The starting design is a 64-residue helical minibinder that lies against its target, a YCII-related domain-containing protein from an Actinomycetes bacterium, mainly through its third helix. All structures and outcomes here are computed predictions, not measurements.

Target sequence: MNRTLDEGEAAATMPRFACFLRPPTSDPRPVSAEVLAAHTAYLHQLLADGRLVAAGLLDDPREGLMVFDAVDLEHARAIAAADPAVADGGRQAIVRQWNVEIERSRETTSPT

Starting design: MTKEEREKMVAEMKEMIEAVKKYGDKFAIRLAKMIEAKVEANVDDEHLEPYYANIMVQKKMALQ

Structure prediction before any mutation:
């Protein structure tokens, strides 16, 4: 029996991580405009590299969530630590592996 | 903040939102529309301030 037809699907199962960004509990402070712009650019870099799934503000806009793919938790933590908002110290990253088991199929937006 | 201060901040945010809608990329426009909805929902002062910071950065980037 030949099972080679499923090999492409295995490559699409790279580990996925949720990274919550929040103010530090002991020393909350605003993120400067320069750091916020650098953070925005970092998110766009992750998107262009094919790593970022989605990112945005939570219902408390001092907090954010970014969801991205990485080879393991150590790599995911390095990606989070490289975020300018985290490196500055204005945001604390909480990284968790997200074992997605149920997901909606996405439709591609038709060009108009 | 005082009611008057909040009203001035909201007016400024509305101007920045419109500038981002006009000049921003698709991601900036999406964020501007979300912030607009939050302003219209009359969110607390402590939530309004981060939205102000975000729209200000998006306007700055859009006008570069």
């Amino acid at each position: 029996m030949n099972r080679t037809l499923d090999e492409g699907e295995a490559a699409a199962t790279m580990p996925r991580f949720a990274c919550f960004l929040r103010p530090p509990t002991s020393d909350p402070r605003p993120v400067s405009a320069e750091v916020l712009a650098a953070h925005t650019a970092y998110l766009h870099q992750l998107l262009a590299d094919g790593r970022l799934v989605a990112a945005g503000l939570l219902d408390d806009p001092r907090e954010g969530l970014m969801v991205f793919d990485a080879v393991d938790l150590e790599h995911a933590r390095a990606i989070a630590a490289a975020d300018p908002a985290v490196a500055d110290g204005g945001r604390q990253a909480i990284v968790r592996q997200w074992n997605v088991e149920i997901e909606r199929s996405r439709e591609t937006t038709s060009p108009t | 903040m005082t009611k008057e201060e909040r009203e001035k901040m909201v007016a400024e945010m509305k101007e920045m939102i419109e500038a981002v809608k006009k000049y921003g990329d698709k991601f900036a426009i999406r964020l501007a529309k979300m912030i607009e909805a939050k302003v219209e929902a009359n969110v607390d002062d402590e939530h309004l301030e981060p939205y102000y910071a975000n729209i200000m950065v998006q306007k700055k980037m859009a006008l570069q």

At one end of that helix, binder Glu46 forms a salt bridge with Arg62 in a target loop. Binder His47, Pro50 and Tyr51 gather around target Pro61, with His47 also meeting target Asp60 and Tyr51 reaching Leu57 on a target strand. Further along, binder Val57 and Met61 rest on a helical target surface formed by Ala33, Leu36, Ala37 and Thr40. From the second helix, binder Phe27 covers target His44 and Leu47. Each trial makes its substitutions in the binder and is compared with the best design so far.

In the first trial, swapping in p.Pro50Ile and p.Asn54Ser is predicted to leave a far weaker binder. Pro50's contact with target Pro61 and Asn54's light touch on target Leu36 and Leu57 give way to an uncertain placement, so neither substitution can be singled out.

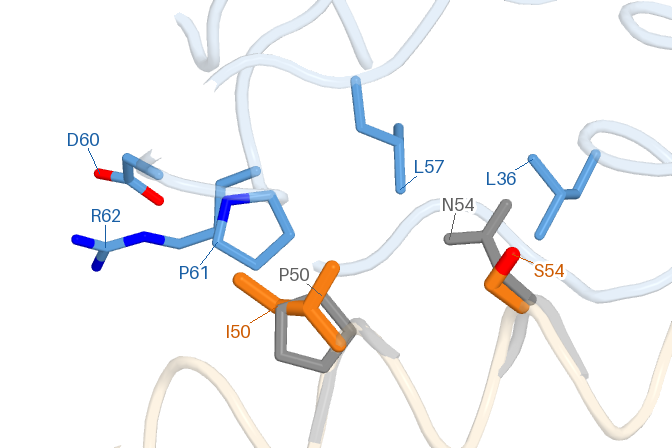
Substitutions p.Pro50Ile and p.Asn54Ser are overlaid on the earlier pose, old side chains gray and new ones orange, with target residues including Leu36, Leu57 and Pro61 in blue. The close-ups each come from a single predicted structure, whose polar contacts are dashed; the text goes by what most predictions agree on, which may be fewer bonds.

The pair p.Glu46Phe and p.His47Ile is computed to be roughly affinity-neutral. The binder sits differently, however: these positions leave the target loop, Phe46 meeting target Val71 and His75, and Ile47 target Glu74. The starting design is retained.

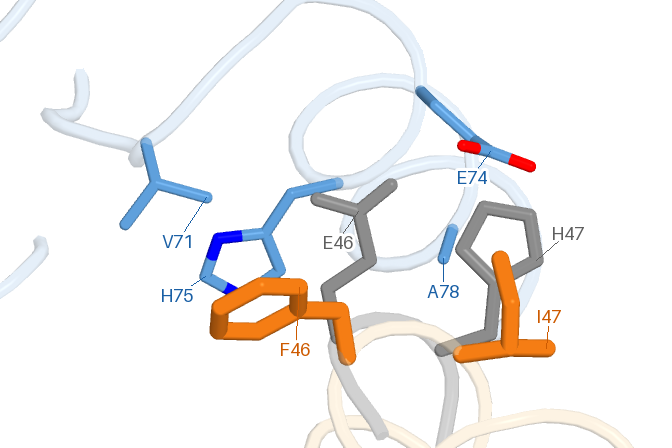
Substitutions p.Glu46Phe and p.His47Ile appear near target Val71, Glu74 and His75, with the old binder overlaid on the new pose.

Together, p.Met34Leu and p.Pro50Leu are expected to impair binding greatly. Position 34, in the second helix, loses a faint contact with target Leu57, while Leu50 keeps target Pro61 and adds Arg62. These small shifts do not explain the loss.

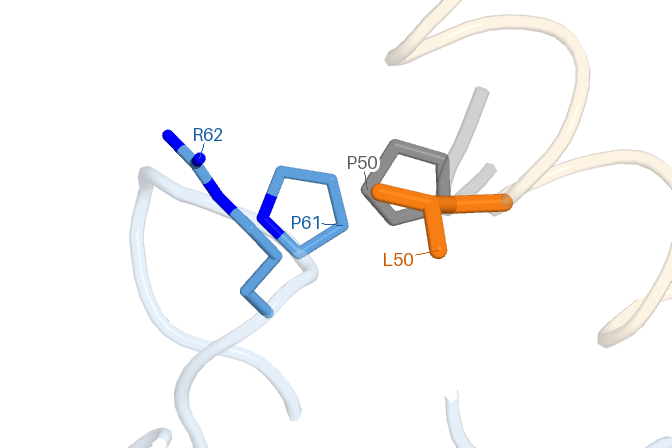
Substitution p.Pro50Leu is shown beside target Pro61 and Arg62.

Introducing p.Asn54Tyr and p.Gln58Arg is predicted to give a stronger binder. Both third-helix positions previously only grazed the target. Now Tyr54 lies against target Leu36 and Leu57, and Arg58 rests on target Thr40 and hydrogen-bonds to it. An aromatic ring suits the leucines and a long hydrogen-bond donor suits threonine, so either may contribute. Both are carried forward.

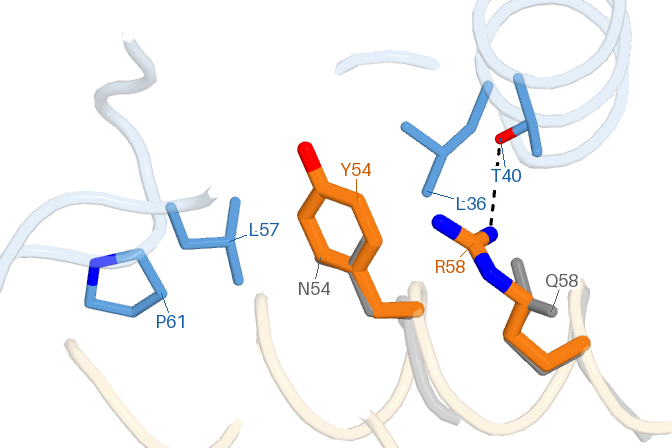
Substitutions p.Asn54Tyr and p.Gln58Arg appear with target Leu36, Thr40, Leu57 and Pro61.

The next trial, p.Ala19Val with p.Pro50His, is modelled as strongly affinity-reducing. Position 19, in the first helix, has no lasting target contact before or after, and His50 meets target Pro61 and Arg62 as proline does in the best design so far. Binder Tyr54 gains a hydrogen bond to the target Pro61 backbone, while binder His47 loses target Asp60. This exchange offers no clear cause.

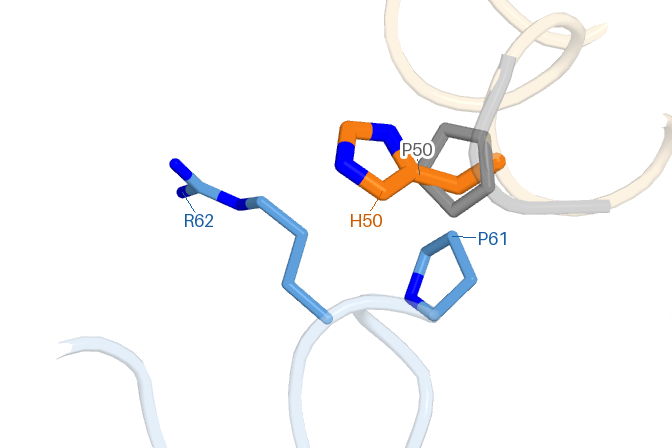
Substitution p.Pro50His is shown beside target Pro61 and Arg62.

Combining p.His47Phe and p.Lys60Glu is expected to impair binding severely. The first removes a polar ring from target Asp60 and Pro61, and the second reverses a charge that has no stable target partner. The variant cannot be placed reliably.

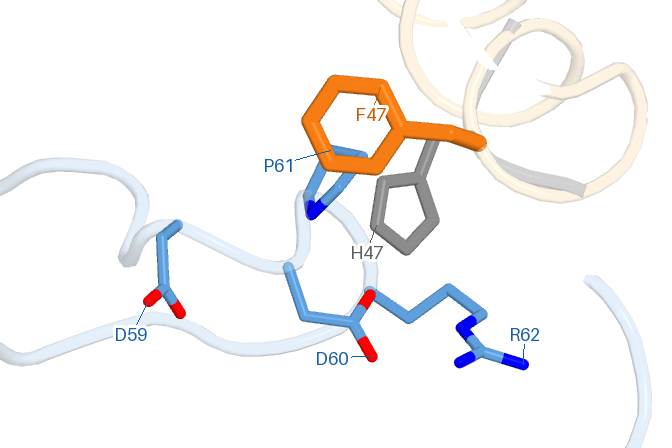
Substitution p.His47Phe is overlaid on the earlier pose beside target Asp59 to Arg62.

With p.Ala37Ser and p.His47Asp, the design is predicted to bind far more weakly, and its placement is unresolved. Binder Ala37, in the second helix, had no consistent target contact, whereas His47 lay against target Asp60 and Pro61. The contacts cannot show which substitution is responsible.

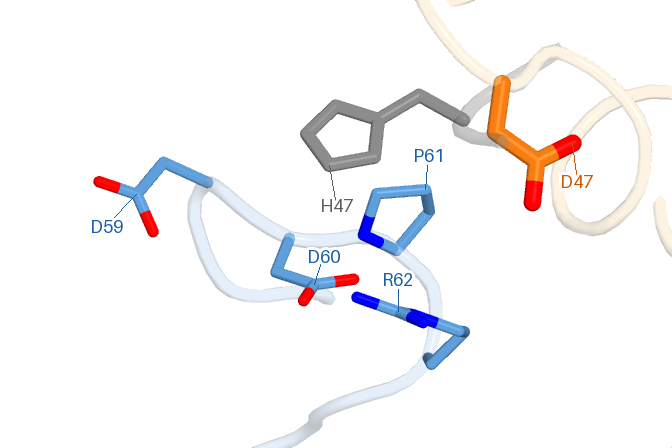
Substitution p.His47Asp is overlaid on the earlier pose beside target Asp59 to Arg62.

For p.Tyr51Arg with p.Ala53Phe, the computed effect is a large loss of affinity. No dependable arrangement emerges. A charged side chain may replace Tyr51 poorly against nonpolar target Leu57 and Pro61, although added bulk where Ala53 skimmed target Leu36 could also matter.

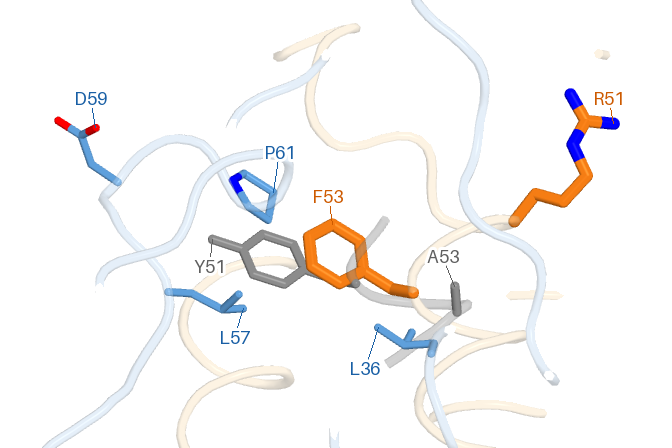
Substitutions p.Tyr51Arg and p.Ala53Phe are overlaid on the earlier pose near target Leu36, Leu57 and Pro61.

The substitutions p.Asp25Met and p.Leu31Ile are expected to weaken binding sharply. Asp25, in a binder loop, only brushed target His44, as second-helix Leu31 did target Leu57. Such marginal contacts do not explain why the variant lacks a settled position.

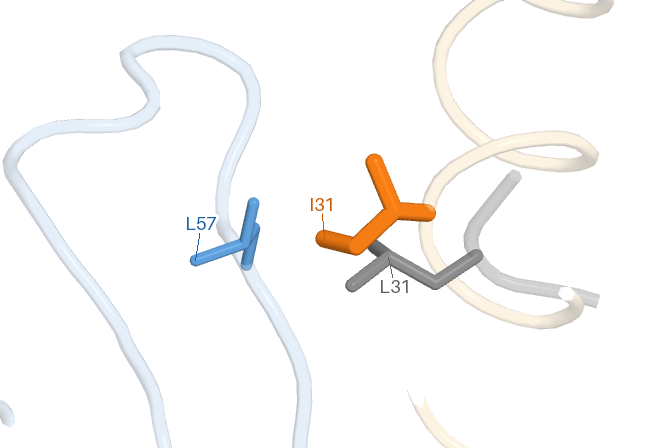
Substitution p.Leu31Ile is overlaid on the earlier pose beside target Leu57.

Swapping in p.Asp25Gln and p.Arg58Ser leaves a far weaker predicted binder, with no reliable placement. Serine is probably too short to reproduce Arg58's packing and hydrogen bond with target Thr40, but the change near target His44 at position 25 may share responsibility.

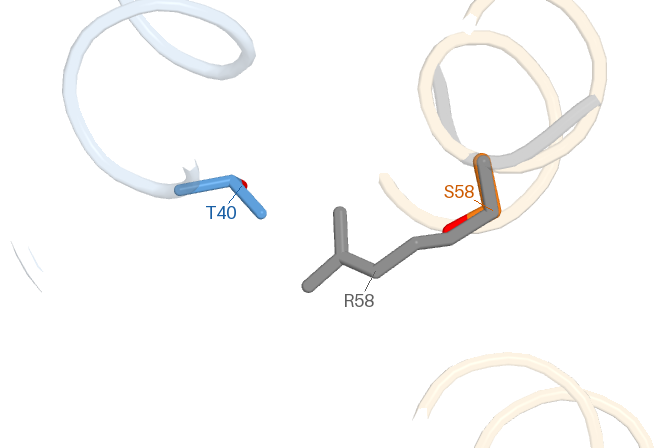
Substitution p.Arg58Ser is overlaid on the earlier pose beside target Thr40.

The pair p.His47Lys and p.Arg58Leu is modelled as strongly affinity-reducing. Lysine replaces the ring that met target Asp60 and Pro61, and leucine's side chain cannot hydrogen-bond to target Thr40. Either could hurt, but the new contacts are too uncertain to interpret.

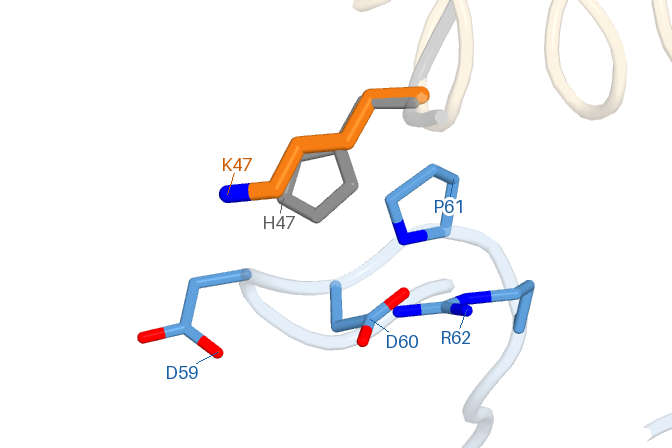
Substitution p.His47Lys appears with target Asp59 to Arg62.

Together, p.Glu46Lys and p.Tyr54Asn are expected to impair binding greatly. The variant has no convincing position on the target. Plausibly, lysine repels target Arg62, formerly a salt-bridge partner, while asparagine gives up the aromatic cover of target Leu36 and Leu57.

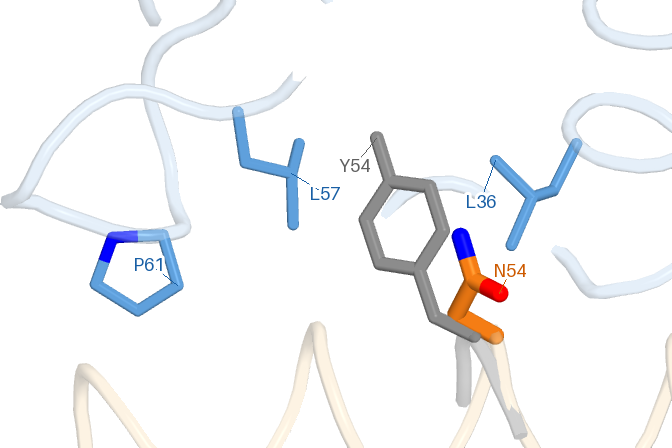
Substitution p.Tyr54Asn appears with target Leu36, Leu57 and Pro61.

Introducing p.Pro50His and p.Ala53Leu is predicted to give a stronger binder. His50 keeps target Pro61 and Arg62, while Leu53 settles against target Ala33 and Leu36, where alanine hardly reached the latter. Binder Met56 also gains target Ala33, and binder Tyr54 hydrogen-bonds to the target Pro61 backbone. Since His50 fared badly alongside p.Ala19Val, the difference probably reflects leucine's added hydrophobic contact, the absence of binder Val19, or both. The two substitutions are kept.

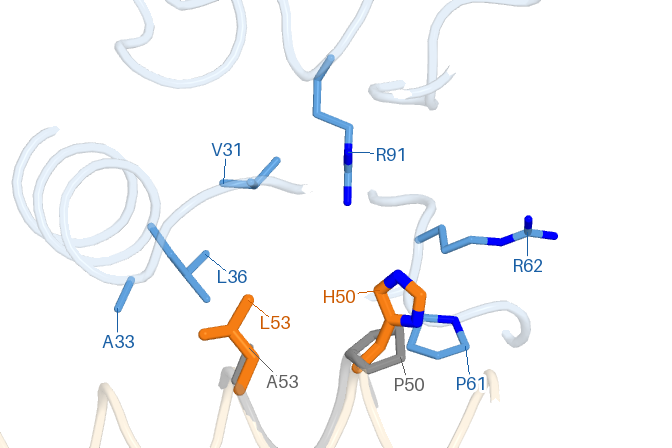
Substitutions p.Pro50His and p.Ala53Leu appear with target Ala33, Leu36, Pro61 and Arg62.

For p.Phe27His with p.Val57Glu, the computed effect is a large loss of affinity. His27 no longer holds target His44 and Leu47. Glu57 keeps target Leu36 and hydrogen-bonds to Thr40 but leaves Ala33 and Ala37, and binder Met56 also loses target Ala33. New contacts from binder Glu46 to target Pro28, and from binder His50 to target Pro28 and Arg29, apparently cannot offset the lost nonpolar packing.

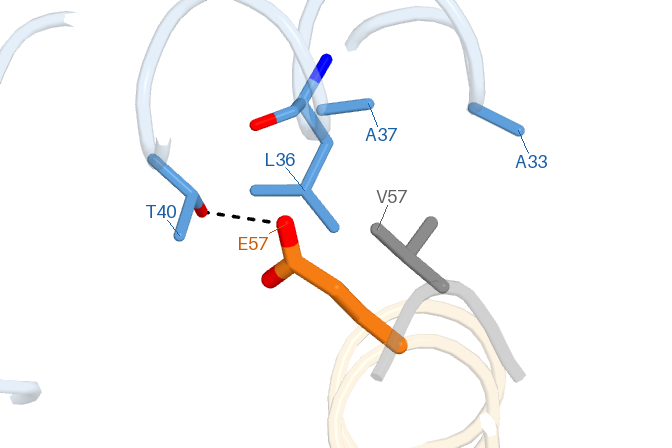
Substitution p.Val57Glu is shown among target Ala33, Leu36, Ala37 and Thr40.

Combining p.Glu46Gln and p.Tyr51Leu is expected to weaken binding sharply, and leaves the placement in doubt. Glutamine lacks the charge that paired with target Arg62, and leucine, though hydrophobic, may not span target Leu57 and Pro61 as tyrosine does.

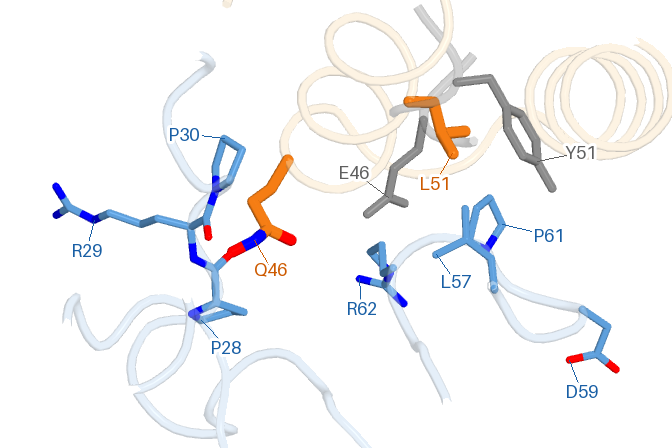
Substitutions p.Glu46Gln and p.Tyr51Leu are overlaid on the earlier pose near target Leu57, Pro61 and Arg62.

With p.His47Asp and p.Tyr54Phe, the design is predicted to bind more strongly. Asp47 retains target Pro61 and adds a salt bridge to target Arg62, which may outweigh the nearby like charge of target Asp60. Phe54 keeps target Leu36 and Leu57 but loses both packing and hydrogen bond with target Pro61, suggesting that the hydroxyl is dispensable. Asp47's earlier poor showing may therefore reflect p.Ala37Ser or the different surrounding residues. Both substitutions are carried forward.

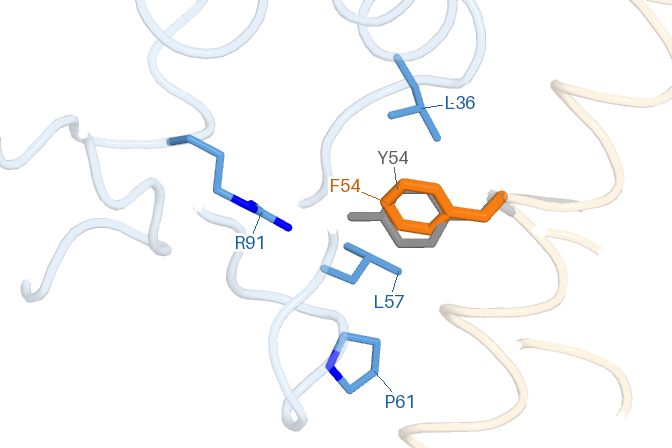
Substitution p.Tyr54Phe appears with target Leu36, Leu57, Pro61 and Arg91.

The pair p.Glu46Gln and p.Arg58Tyr is modelled as affinity-reducing. Position 46 now only grazes target Arg62 with either side chain. Tyr58 scarcely reaches target Thr40, so losing arginine's hydrogen bond and packing is the likelier cause.

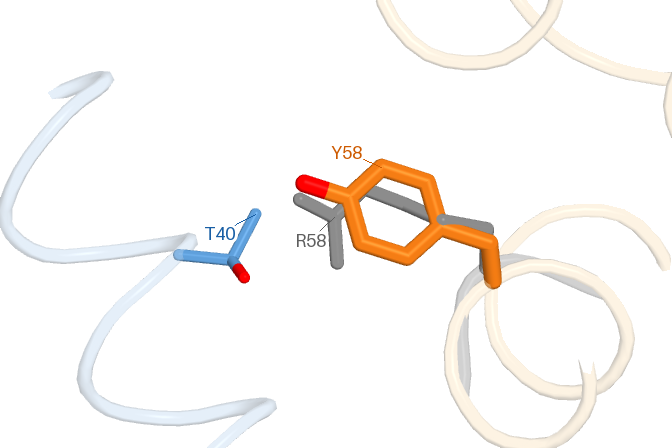
Substitution p.Arg58Tyr is shown beside target Thr40.

Together, p.Asp47Ser and p.Tyr51Asn are expected to impair binding severely. No trustworthy pose remains, plausibly because the binder gives up both the charge facing target Arg62 and the ring against target Leu57 and Pro61.

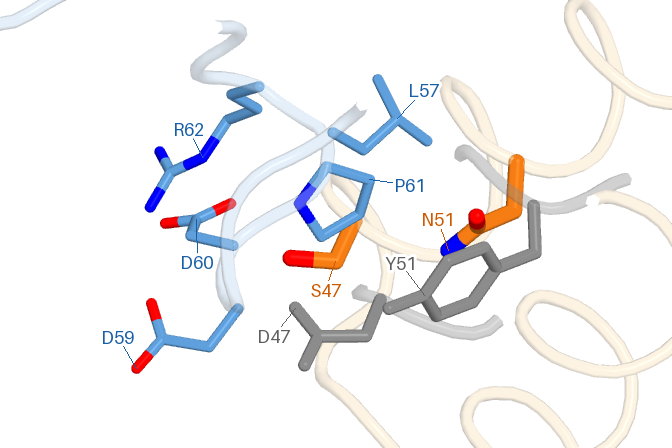
Substitutions p.Asp47Ser and p.Tyr51Asn are overlaid on the earlier pose near target Leu57, Pro61 and Arg62.

The best design overall carries p.His47Asp, p.Pro50His, p.Ala53Leu, p.Asn54Phe (by way of tyrosine) and p.Gln58Arg. Its interface is modelled with confidence, and its predicted binding is far better than that of the starting design.

Final design: MTKEEREKMVAEMKEMIEAVKKYGDKFAIRLAKMIEAKVEANVDDEDLEHYYLFIMVRKKMALQ

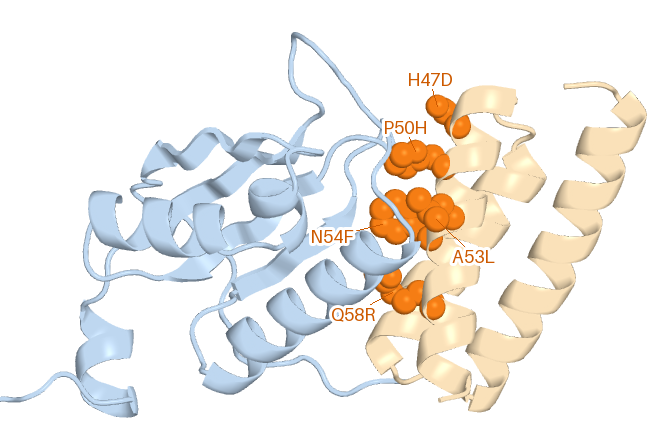
The final complex shows the target in pale blue and the binder in pale orange, with side chains that differ from the start as orange spheres.

Against this target, the predictions favor a helix with a nonpolar center and polar partners on either side. At the center, aromatic binder residues Tyr51 and Phe54 cover target Leu57, Pro61 and Leu36, while aliphatic binder Leu53 and Val57 fit against target Ala33, Leu36 and Ala37. Binder Met61 extends this surface over target Ala37 and Thr40, and binder Phe27 adds a ring against target His44 and Leu47. On one side, the favored designs offer target Arg62 an acidic partner, finally binder Asp47, with binder His50 resting on the same loop. On the other, a long hydrogen-bond donor, binder Arg58, reaches target Thr40.

The predictions disfavor variants that remove the rings at binder positions 51 or 54, put polar residues at 27 and 57, or replace Arg58. Because the substitutions come in pairs, these preferences remain inferences, and binder His50 and Asp47 show that the same residue can fare very differently depending on what accompanies it.